Substitutions in a minibinder against a bacterial RHS repeat protein

An arginine on a loop, set among strands rich in tyrosine, marks the site studied here on a bacterial RHS repeat domain-containing protein. A 71-residue minibinder lies across these strands with its second and third helices. All structures and outcomes below come from a predictive model, and real binding may differ.

Target sequence: TRITPDALGRAEKVQYPDGREVSYTYGKAGERRSITYPDGTTVFYGYDEQFRLSELKEGGRIITYGYDTVGRLCEKQFP

Starting binder: QNVRDAARRIYEEVKAEGKRQGLSPSEIRFMIRARFVVKLLREAAEKKLTQKELNARFEEFDEAVLEFENQ

The two are predicted to dock like this:
């Protein structure tokens, strides 16, 4: 496995032994913002104002994750 | 339990369900990730994982799913 780091030392590209590679982007707080798979599909990660993961998005598909008042995860699915 | 074992269980469950419902391969992949995220977010809250630790879990998951898809 080979890792190509970005200017801040975070994995920007990872190449696996079988030759496939994925690439990543990150937000200012270091949170993952996207992954792009070898077939060109990209999954985006969305976060709430408290930097908790709240959304996965791929093309027109969206899954949201909500939290209750004490911070416990409530599963949610968007149409 | 390690990320790979959890990823395999989810992969097999979602693939079987998606096959019965006629879901496309891309829909199946998205559902696998969505379910893994549920398990990961519960662990993150319980263990108070940092963003760096979350990213490491995601990377392990990505590697595992790529291996399973290659089989």

Substitutions always refer to the binder. Each mutant is built on and compared with the template, the best design up to that point, which is initially the starting binder.

(1) L41K, F58Y and L66V. Binder Leu41, in helix 2, rests on target Leu53, Tyr65 and Leu73. In helix 3, Phe58 lies against target Arg32 and Tyr45, and Leu66 against target Tyr16, Arg20 and Tyr37. The set is predicted to be tolerated, without gain, and the template stands. Tyr58 keeps the same partners, while Lys41 loses target Tyr65 and Val66 loses target Tyr37. Lysine's long carbon stem may partly stand in for leucine.

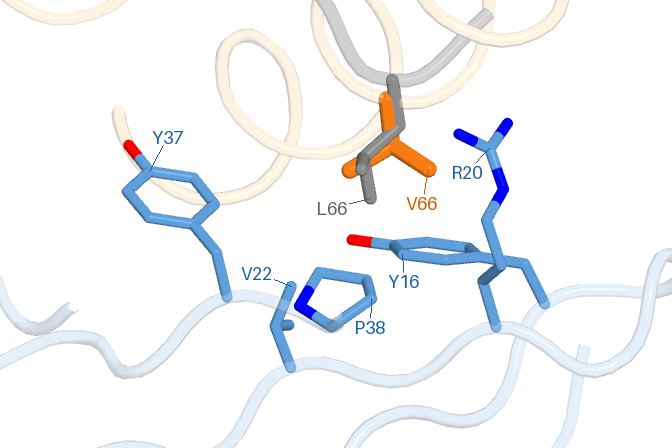
L66V beside target Tyr16, Arg20 and Tyr37, with the old side chain gray, the new one orange and target residues blue. Only one of the repeated predictions is pictured each time, with dashes for its possible hydrogen bonds; the text goes by what most predictions agree on, which may be fewer bonds.

(2) D62N and L66I. Binder Asp62, in helix 3, forms a salt bridge with target Arg32, hydrogen-bonds to Tyr24 and touches Ile35. Binder Leu66 covers target Tyr16, Arg20 and Tyr37. This mutant ranks far worse, and the model cannot place it reliably. Since another β-branched residue was tolerated at 66, the lost charge at 62 is the likelier cause.

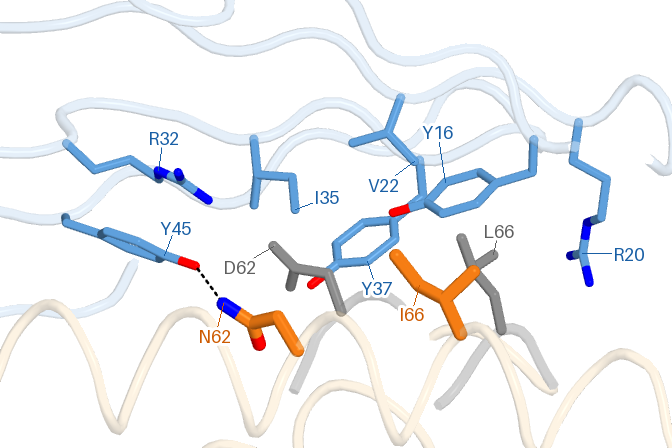
D62N and L66I near target Arg32, Ile35, Tyr16 and Arg20.

(3) N55D, F58Q and N70E, all in helix 3. Binder Asn55 hydrogen-bonds to the backbone of target Gly30 and Arg32, Phe58 contacts target Arg32 and Tyr45, and Asn70 meets target Arg20. Together the changes are predicted to be damaging. Asp55 loses the backbone bonds, perhaps because a carboxylate cannot donate hydrogen bonds as an amide does. Gln58 bonds to target Tyr45, and Glu70 pairs with target Arg20 but sits near the like charge of Asp18.

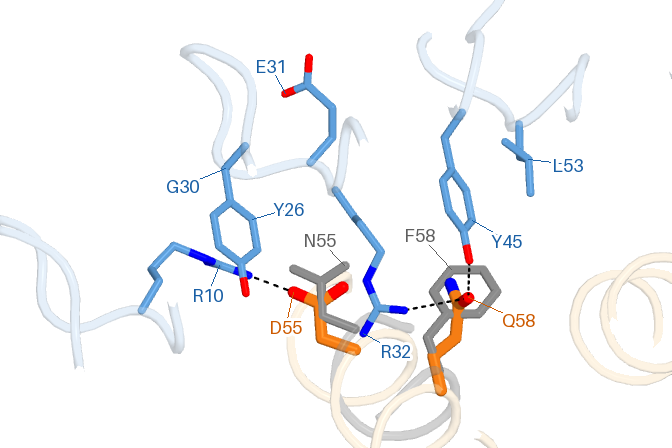
N55D and F58Q near target Gly30, Arg32 and Tyr45.

(4) R33E, N55H and D62S. Binder Arg33, in helix 2, hydrogen-bonds to target Tyr37 and Tyr45 and leans on Leu56, close to the positive Arg32. Binder Asn55 holds the target's loop backbone, and Asp62 pairs with target Arg32. By the model, the mutant is much less likely to bind. Glu33 retains the tyrosine bonds, but His55 only rests on target Tyr26 and Ser62 hardly reaches the target. Losing the polar anchors of helix 3 probably outweighs any relief of charge repulsion.

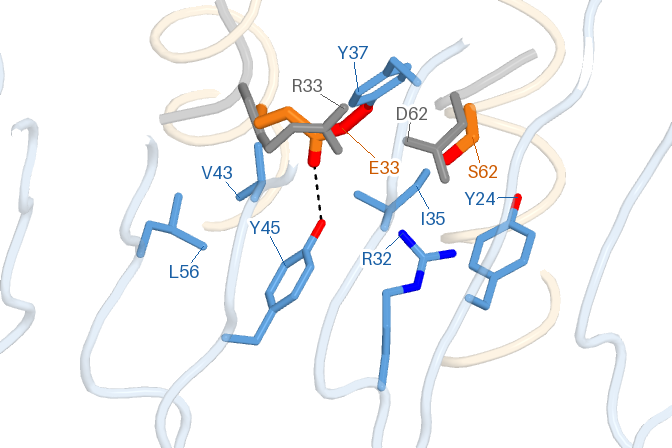
R33E and D62S among target Tyr24, Arg32, Tyr37 and Tyr45.

(5) R29M and D62S. Binder Arg29, in helix 2, pairs with target Asp39, and binder Asp62 with target Arg32. The result is a far worse ranking, with no dependable binding geometry. Neither replacement can form a salt bridge, so each helix presumably loses an anchor.

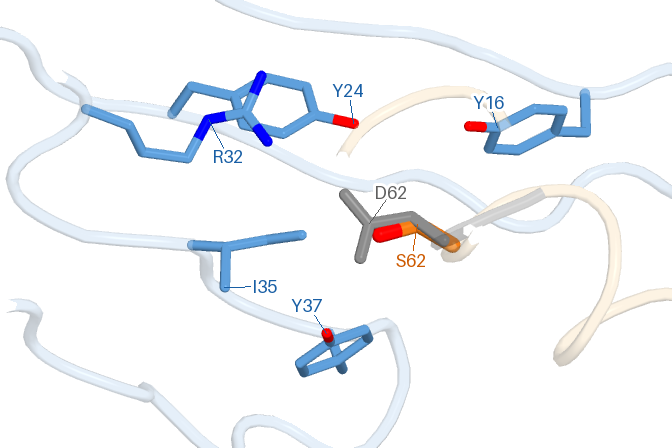
D62S beside target Tyr24, Arg32 and Ile35.

(6) E27V and N55Y. Binder Glu27, early in helix 2, lies against target Arg61, and Asn55 bonds to the backbone of target Gly30 and Arg32. The pair ranks worse. Val27 still touches target Arg61, whereas Tyr55 trades the backbone bonds for contact with target Glu31 and a hydrogen bond to Tyr47. A ring may be too large to approach the loop as asparagine does.

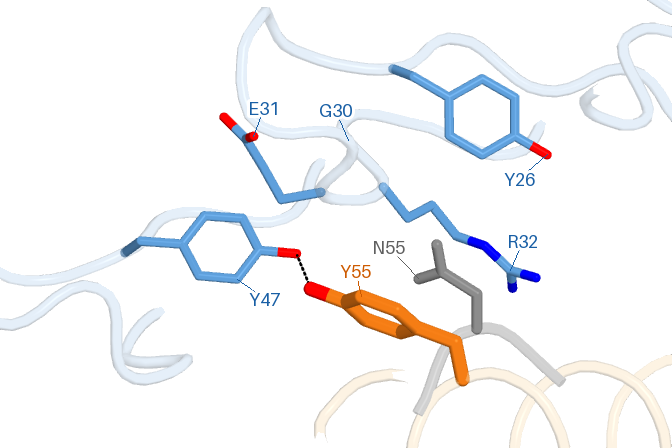
N55Y near target Gly30, Glu31, Arg32 and Tyr47.

(7) V37Q, N55D and E67D. Binder Val37, in helix 2, sits on target Leu53, Leu56 and Tyr65. Binder Asn55 holds the target loop, and Glu67 only grazes target Arg20. The model finds the combination severely damaging. Asp67 gains a salt bridge to target Arg20, but Gln37 keeps only target Leu56 and Asp55 again lets go of the backbone. A polar amide probably suits the hydrophobic patch poorly.

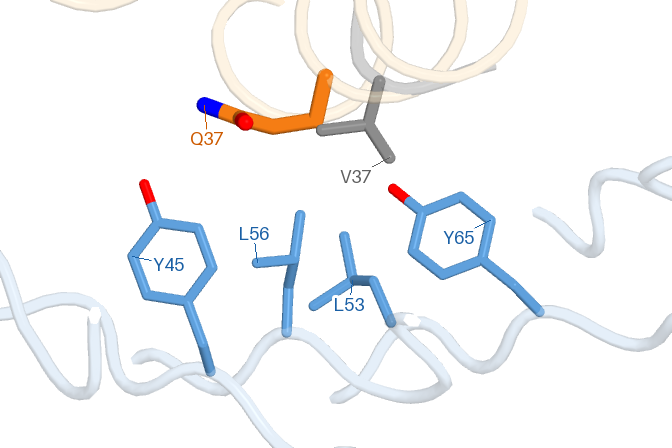
V37Q over target Leu53, Leu56 and Tyr65.

(8) R29E and E63D. Binder Arg29 pairs with target Asp39, and Glu63, in helix 3, rests on target Tyr16. This mutant is less likely to bind, by the model. Asp63 hydrogen-bonds to target Tyr16, while Glu29 has no lasting partner and binder Arg33 loses target Tyr45 and Leu56. Placing an acid near target Asp39 plausibly unsettles helix 2.

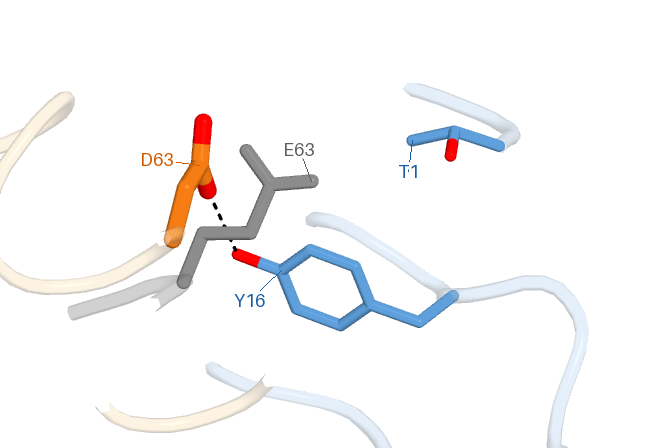
E63D beside target Tyr16.

(9) A34M and E63F. Binder Ala34, in helix 2, touches target Ile63 and bonds through its backbone to Tyr65. Binder Glu63 lies on target Tyr16. The ranking is worse. Both side-chain contacts persist, but the bond to target Tyr65 disappears, as does the salt bridge from binder Arg42 to target Glu75. Methionine may hold the helix too far from the strands.

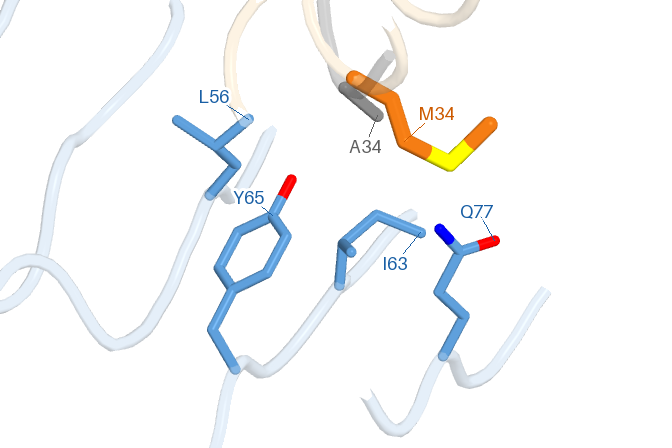
A34M near target Ile63 and Tyr65.

(10) A45Q and L66M. Binder Ala45, in helix 2, has no stable contact, and Leu66 covers target Tyr16, Arg20 and Tyr37. The pair is predicted to be advantageous and becomes the template. Gln45 hydrogen-bonds to the backbone of target Gly71 and Leu73, while Met66 keeps target Tyr16 and Arg20. Binder Glu69 now pairs with target Arg20, and Asn70 moves to target Asp18. Glutamine's reach to a previously unused loop is a plausible source of the gain.

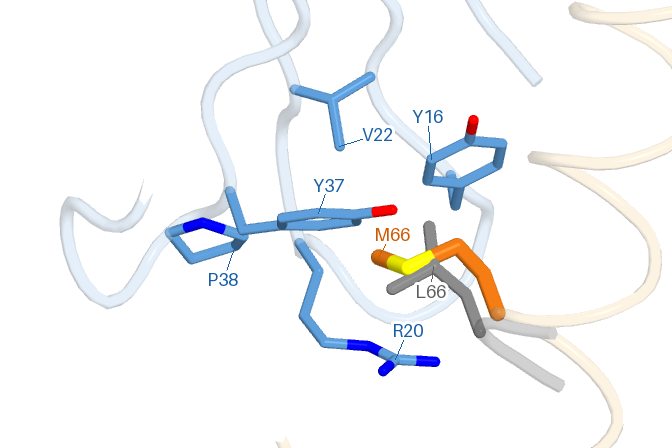
L66M near target Tyr16, Arg20 and Tyr37.

(11) F30Y and N70R. Binder Phe30, in helix 2, nestles among target Val43, Leu56, Lys57, Glu58, Arg61 and Ile63. Binder Asn70 hydrogen-bonds to target Asp18. Binding becomes less likely in the model. Tyr30 adds hydrogen bonds to the target backbone, but binder Ala34 loses target Ile63, and Arg70 touches target Asp18 without a salt bridge. The contacts do not clearly explain the decline.

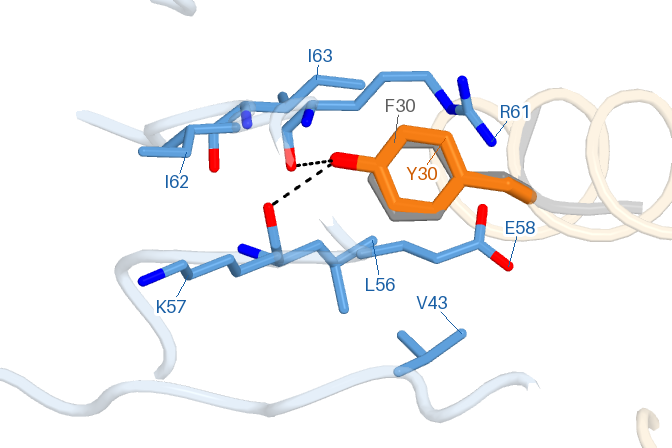
F30Y among target Val43, Leu56, Glu58, Arg61 and Ile63.

(12) R29A and E63I. In this template, binder Arg29 lies against target Tyr37, and Glu63 against target Tyr16. The substitutions are predicted to be highly damaging. Ile63 extends to target Val14, but Ala29 loses touch with the target, and binder Arg33 again leaves target Tyr45 and Leu56. The recurrence suggests that Arg29 helps position its neighbour on the helix.

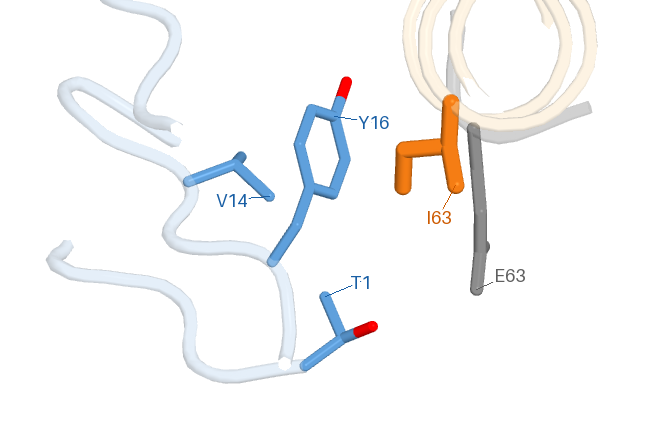
E63I beside target Val14 and Tyr16.

(13) S26R and N70A. Binder Ser26, early in helix 2, just brushes target Glu58, and Asn70 bonds to target Asp18. The mutant ranks better and is adopted as the template. Arg26 forms a salt bridge with target Asp39, while Ala70 makes little contact. A long, positive side chain seems well matched to this acidic part of the site, although the two changes are not tested separately.

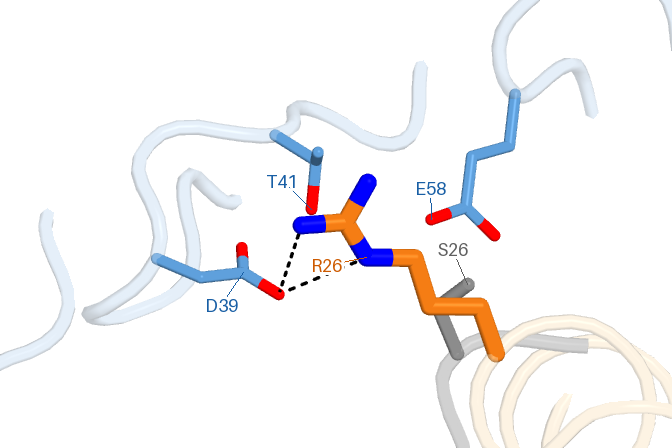
S26R near target Asp39, Thr41 and Glu58.

(14) Q51R and M66W. Binder Gln51, in helix 3, touches target Glu31, and Met66 spans target Tyr16, Arg20, Val22 and Pro38. A far worse ranking follows. Arg51 bonds to the backbone of target Ala29. Trp66 gains target Asp18 but loses Val22, Pro38 and the backbone bond to Arg20, and binder Asp62 slips off target Ile35. The bulky indole may displace helix 3.

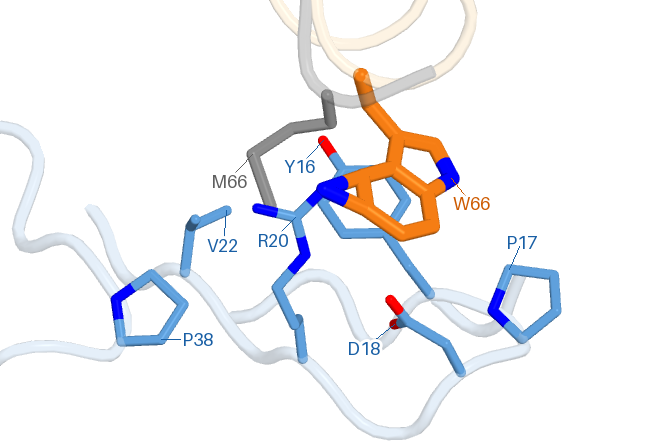
M66W among target Tyr16, Asp18, Arg20, Val22 and Pro38.

(15) E63D and M66L. Binder Glu63 and Met66 share target Tyr16, and Met66 also reaches target Arg20, Val22 and Pro38. The ranking is essentially unchanged, so the template is kept. Asp63 hydrogen-bonds to target Tyr16, and Leu66 retains target Tyr16 and Arg20. By inference, R29E was the main liability in mutant 8, and A45Q the main asset in mutant 10.

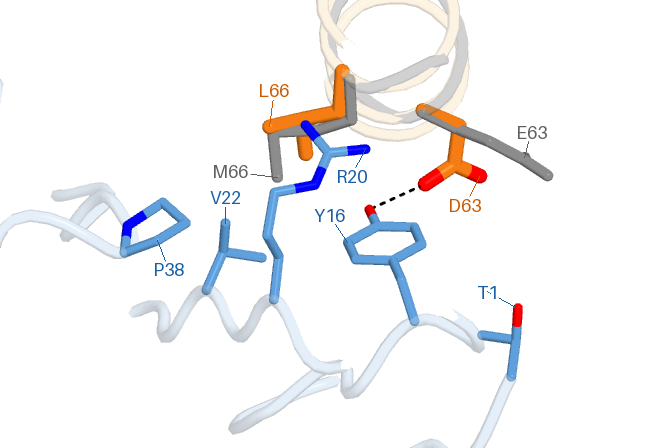
E63D and M66L near target Tyr16 and Arg20.

(16) R33L and E59L. Binder Arg33 bonds to target Tyr37 and Tyr45 and contacts Ile35 and Leu56, close to Arg32. Binder Glu59, in helix 3, skims target Ala11, Tyr26 and Arg32. The pair is predicted to be tolerated but does not replace the template. Leu33 rests on target Val43 and Leu56, and Leu59 on target Ala11 and Tyr24. Hydrophobic contact and reduced repulsion may offset the lost hydrogen bonds.

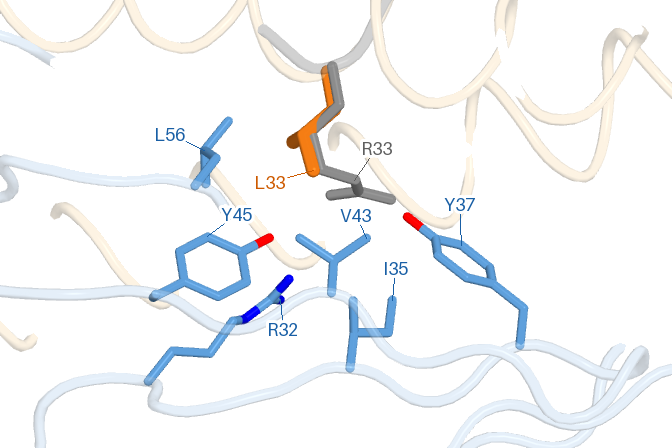
R33L among target Tyr37, Val43, Tyr45 and Leu56.

(17) E27D, Q45E and D62L. Binder Glu27 pairs with target Arg61, Gln45 bonds to the backbone of target Gly71, and Asp62 engages target Tyr24 and Arg32. The model rates this mutant far less likely to bind. Asp27 preserves its salt bridge, but Glu45 loses the backbone bond. Leu62 contacts target Val22, Tyr24, Ile35 and Tyr37, which apparently cannot make up for the missing polar interactions.

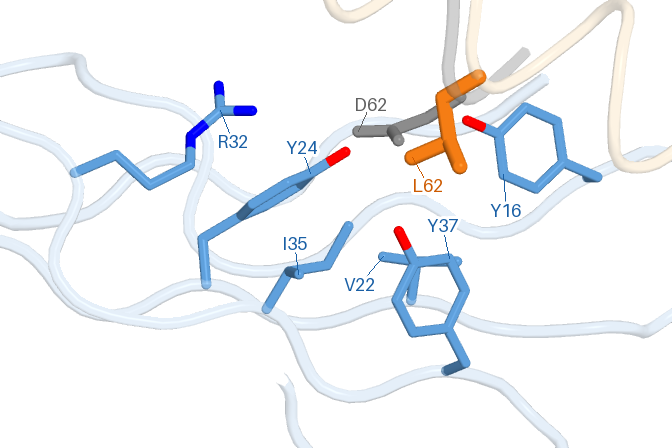
D62L among target Val22, Tyr24, Arg32, Ile35 and Tyr37.

(18) Q51F, F58L and E63M. Binder Gln51 touches target Glu31, Phe58 lies against target Arg32 and Tyr45, and Glu63 rests on target Tyr16. The model finds this set advantageous, and it becomes the template. Binder Phe51 spreads across target Ala29, Gly30, Glu31, Tyr47 and the target's own Phe51, while Leu58 and Met63 keep the existing partners. Binder Asn55 regains its bond to the backbone of target Arg32. The new aromatic contact is the likeliest contributor, though it is not isolated.

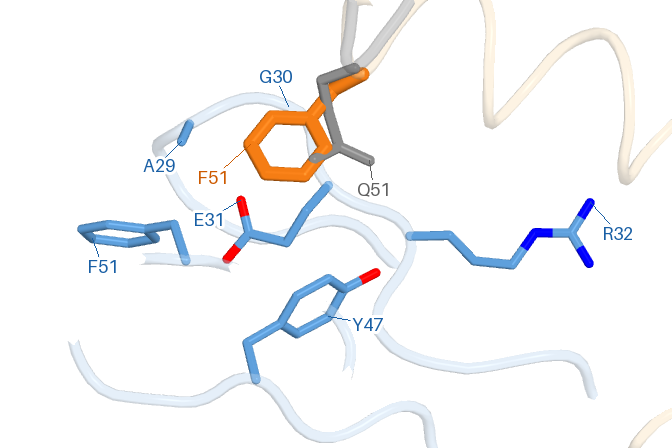
Q51F against target Ala29, Gly30, Glu31, Tyr47 and Phe51.

(19) R29Q and D62P. Binder Arg29 now pairs with target Asp39 and Glu58, bonds to Thr41 and lies on Tyr37. Binder Asp62 still engages target Tyr24, Arg32 and Ile35. The mutant ranks far worse and has no reliable placement on the target. Both charges are removed, and proline probably distorts helix 3 as well.

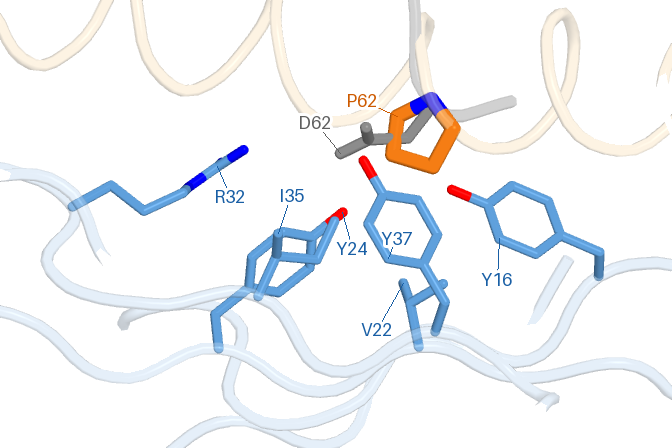
D62P near target Tyr24, Arg32 and Ile35.

The best design is mutant 18, which carries S26R, A45Q, Q51F, F58L, E63M, L66M and N70A. It ranks far better than the starting binder, and its interface is predicted with confidence.

Final binder: QNVRDAARRIYEEVKAEGKRQGLSPREIRFMIRARFVVKLLREAQEKKLTFKELNARLEEFDMAVMEFEAQ

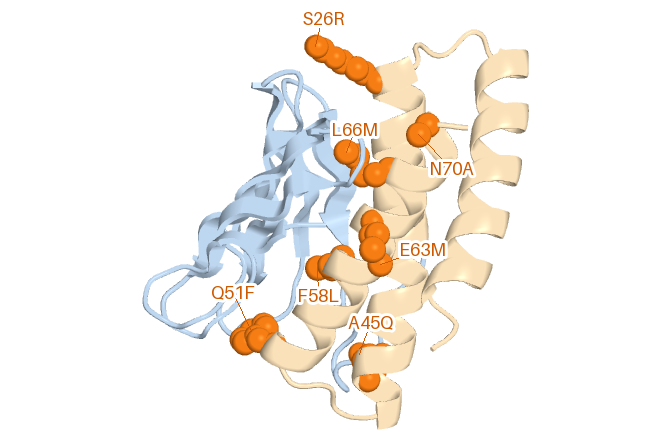
The final complex, with the target pale blue, the binder pale orange and side chains that differ from the start as orange spheres.

The predictions favor a binder with polar anchors on both helices. In helix 3, Asp62 meets target Arg32 and Tyr24, and Asn55 holds the neighbouring loop backbone. In helix 2, Arg29 faces target Asp39 and Glu58. Every mutant replacing one of these ranks worse, although each carries other changes too. Arg26 toward target Asp39 and Gln45 toward the Gly71–Leu73 backbone appear to be useful additions.

Around these anchors, the model favors nonpolar side chains of matched size: Phe30, a small Ala34 and Val37 over target Leu56, Ile63 and Tyr65, and binder Phe51 against target Tyr47 and Phe51. There is more latitude at binder position 33 (arginine or leucine), 58 (phenylalanine, tyrosine or leucine), 63 (glutamate, aspartate or methionine) and 66 (methionine, leucine or valine). The predictions argue against removing the charge at 29 or 62, acids in place of the amides at 45 and 55, rings at 55, a polar residue at 37, and added bulk at 34 or 66.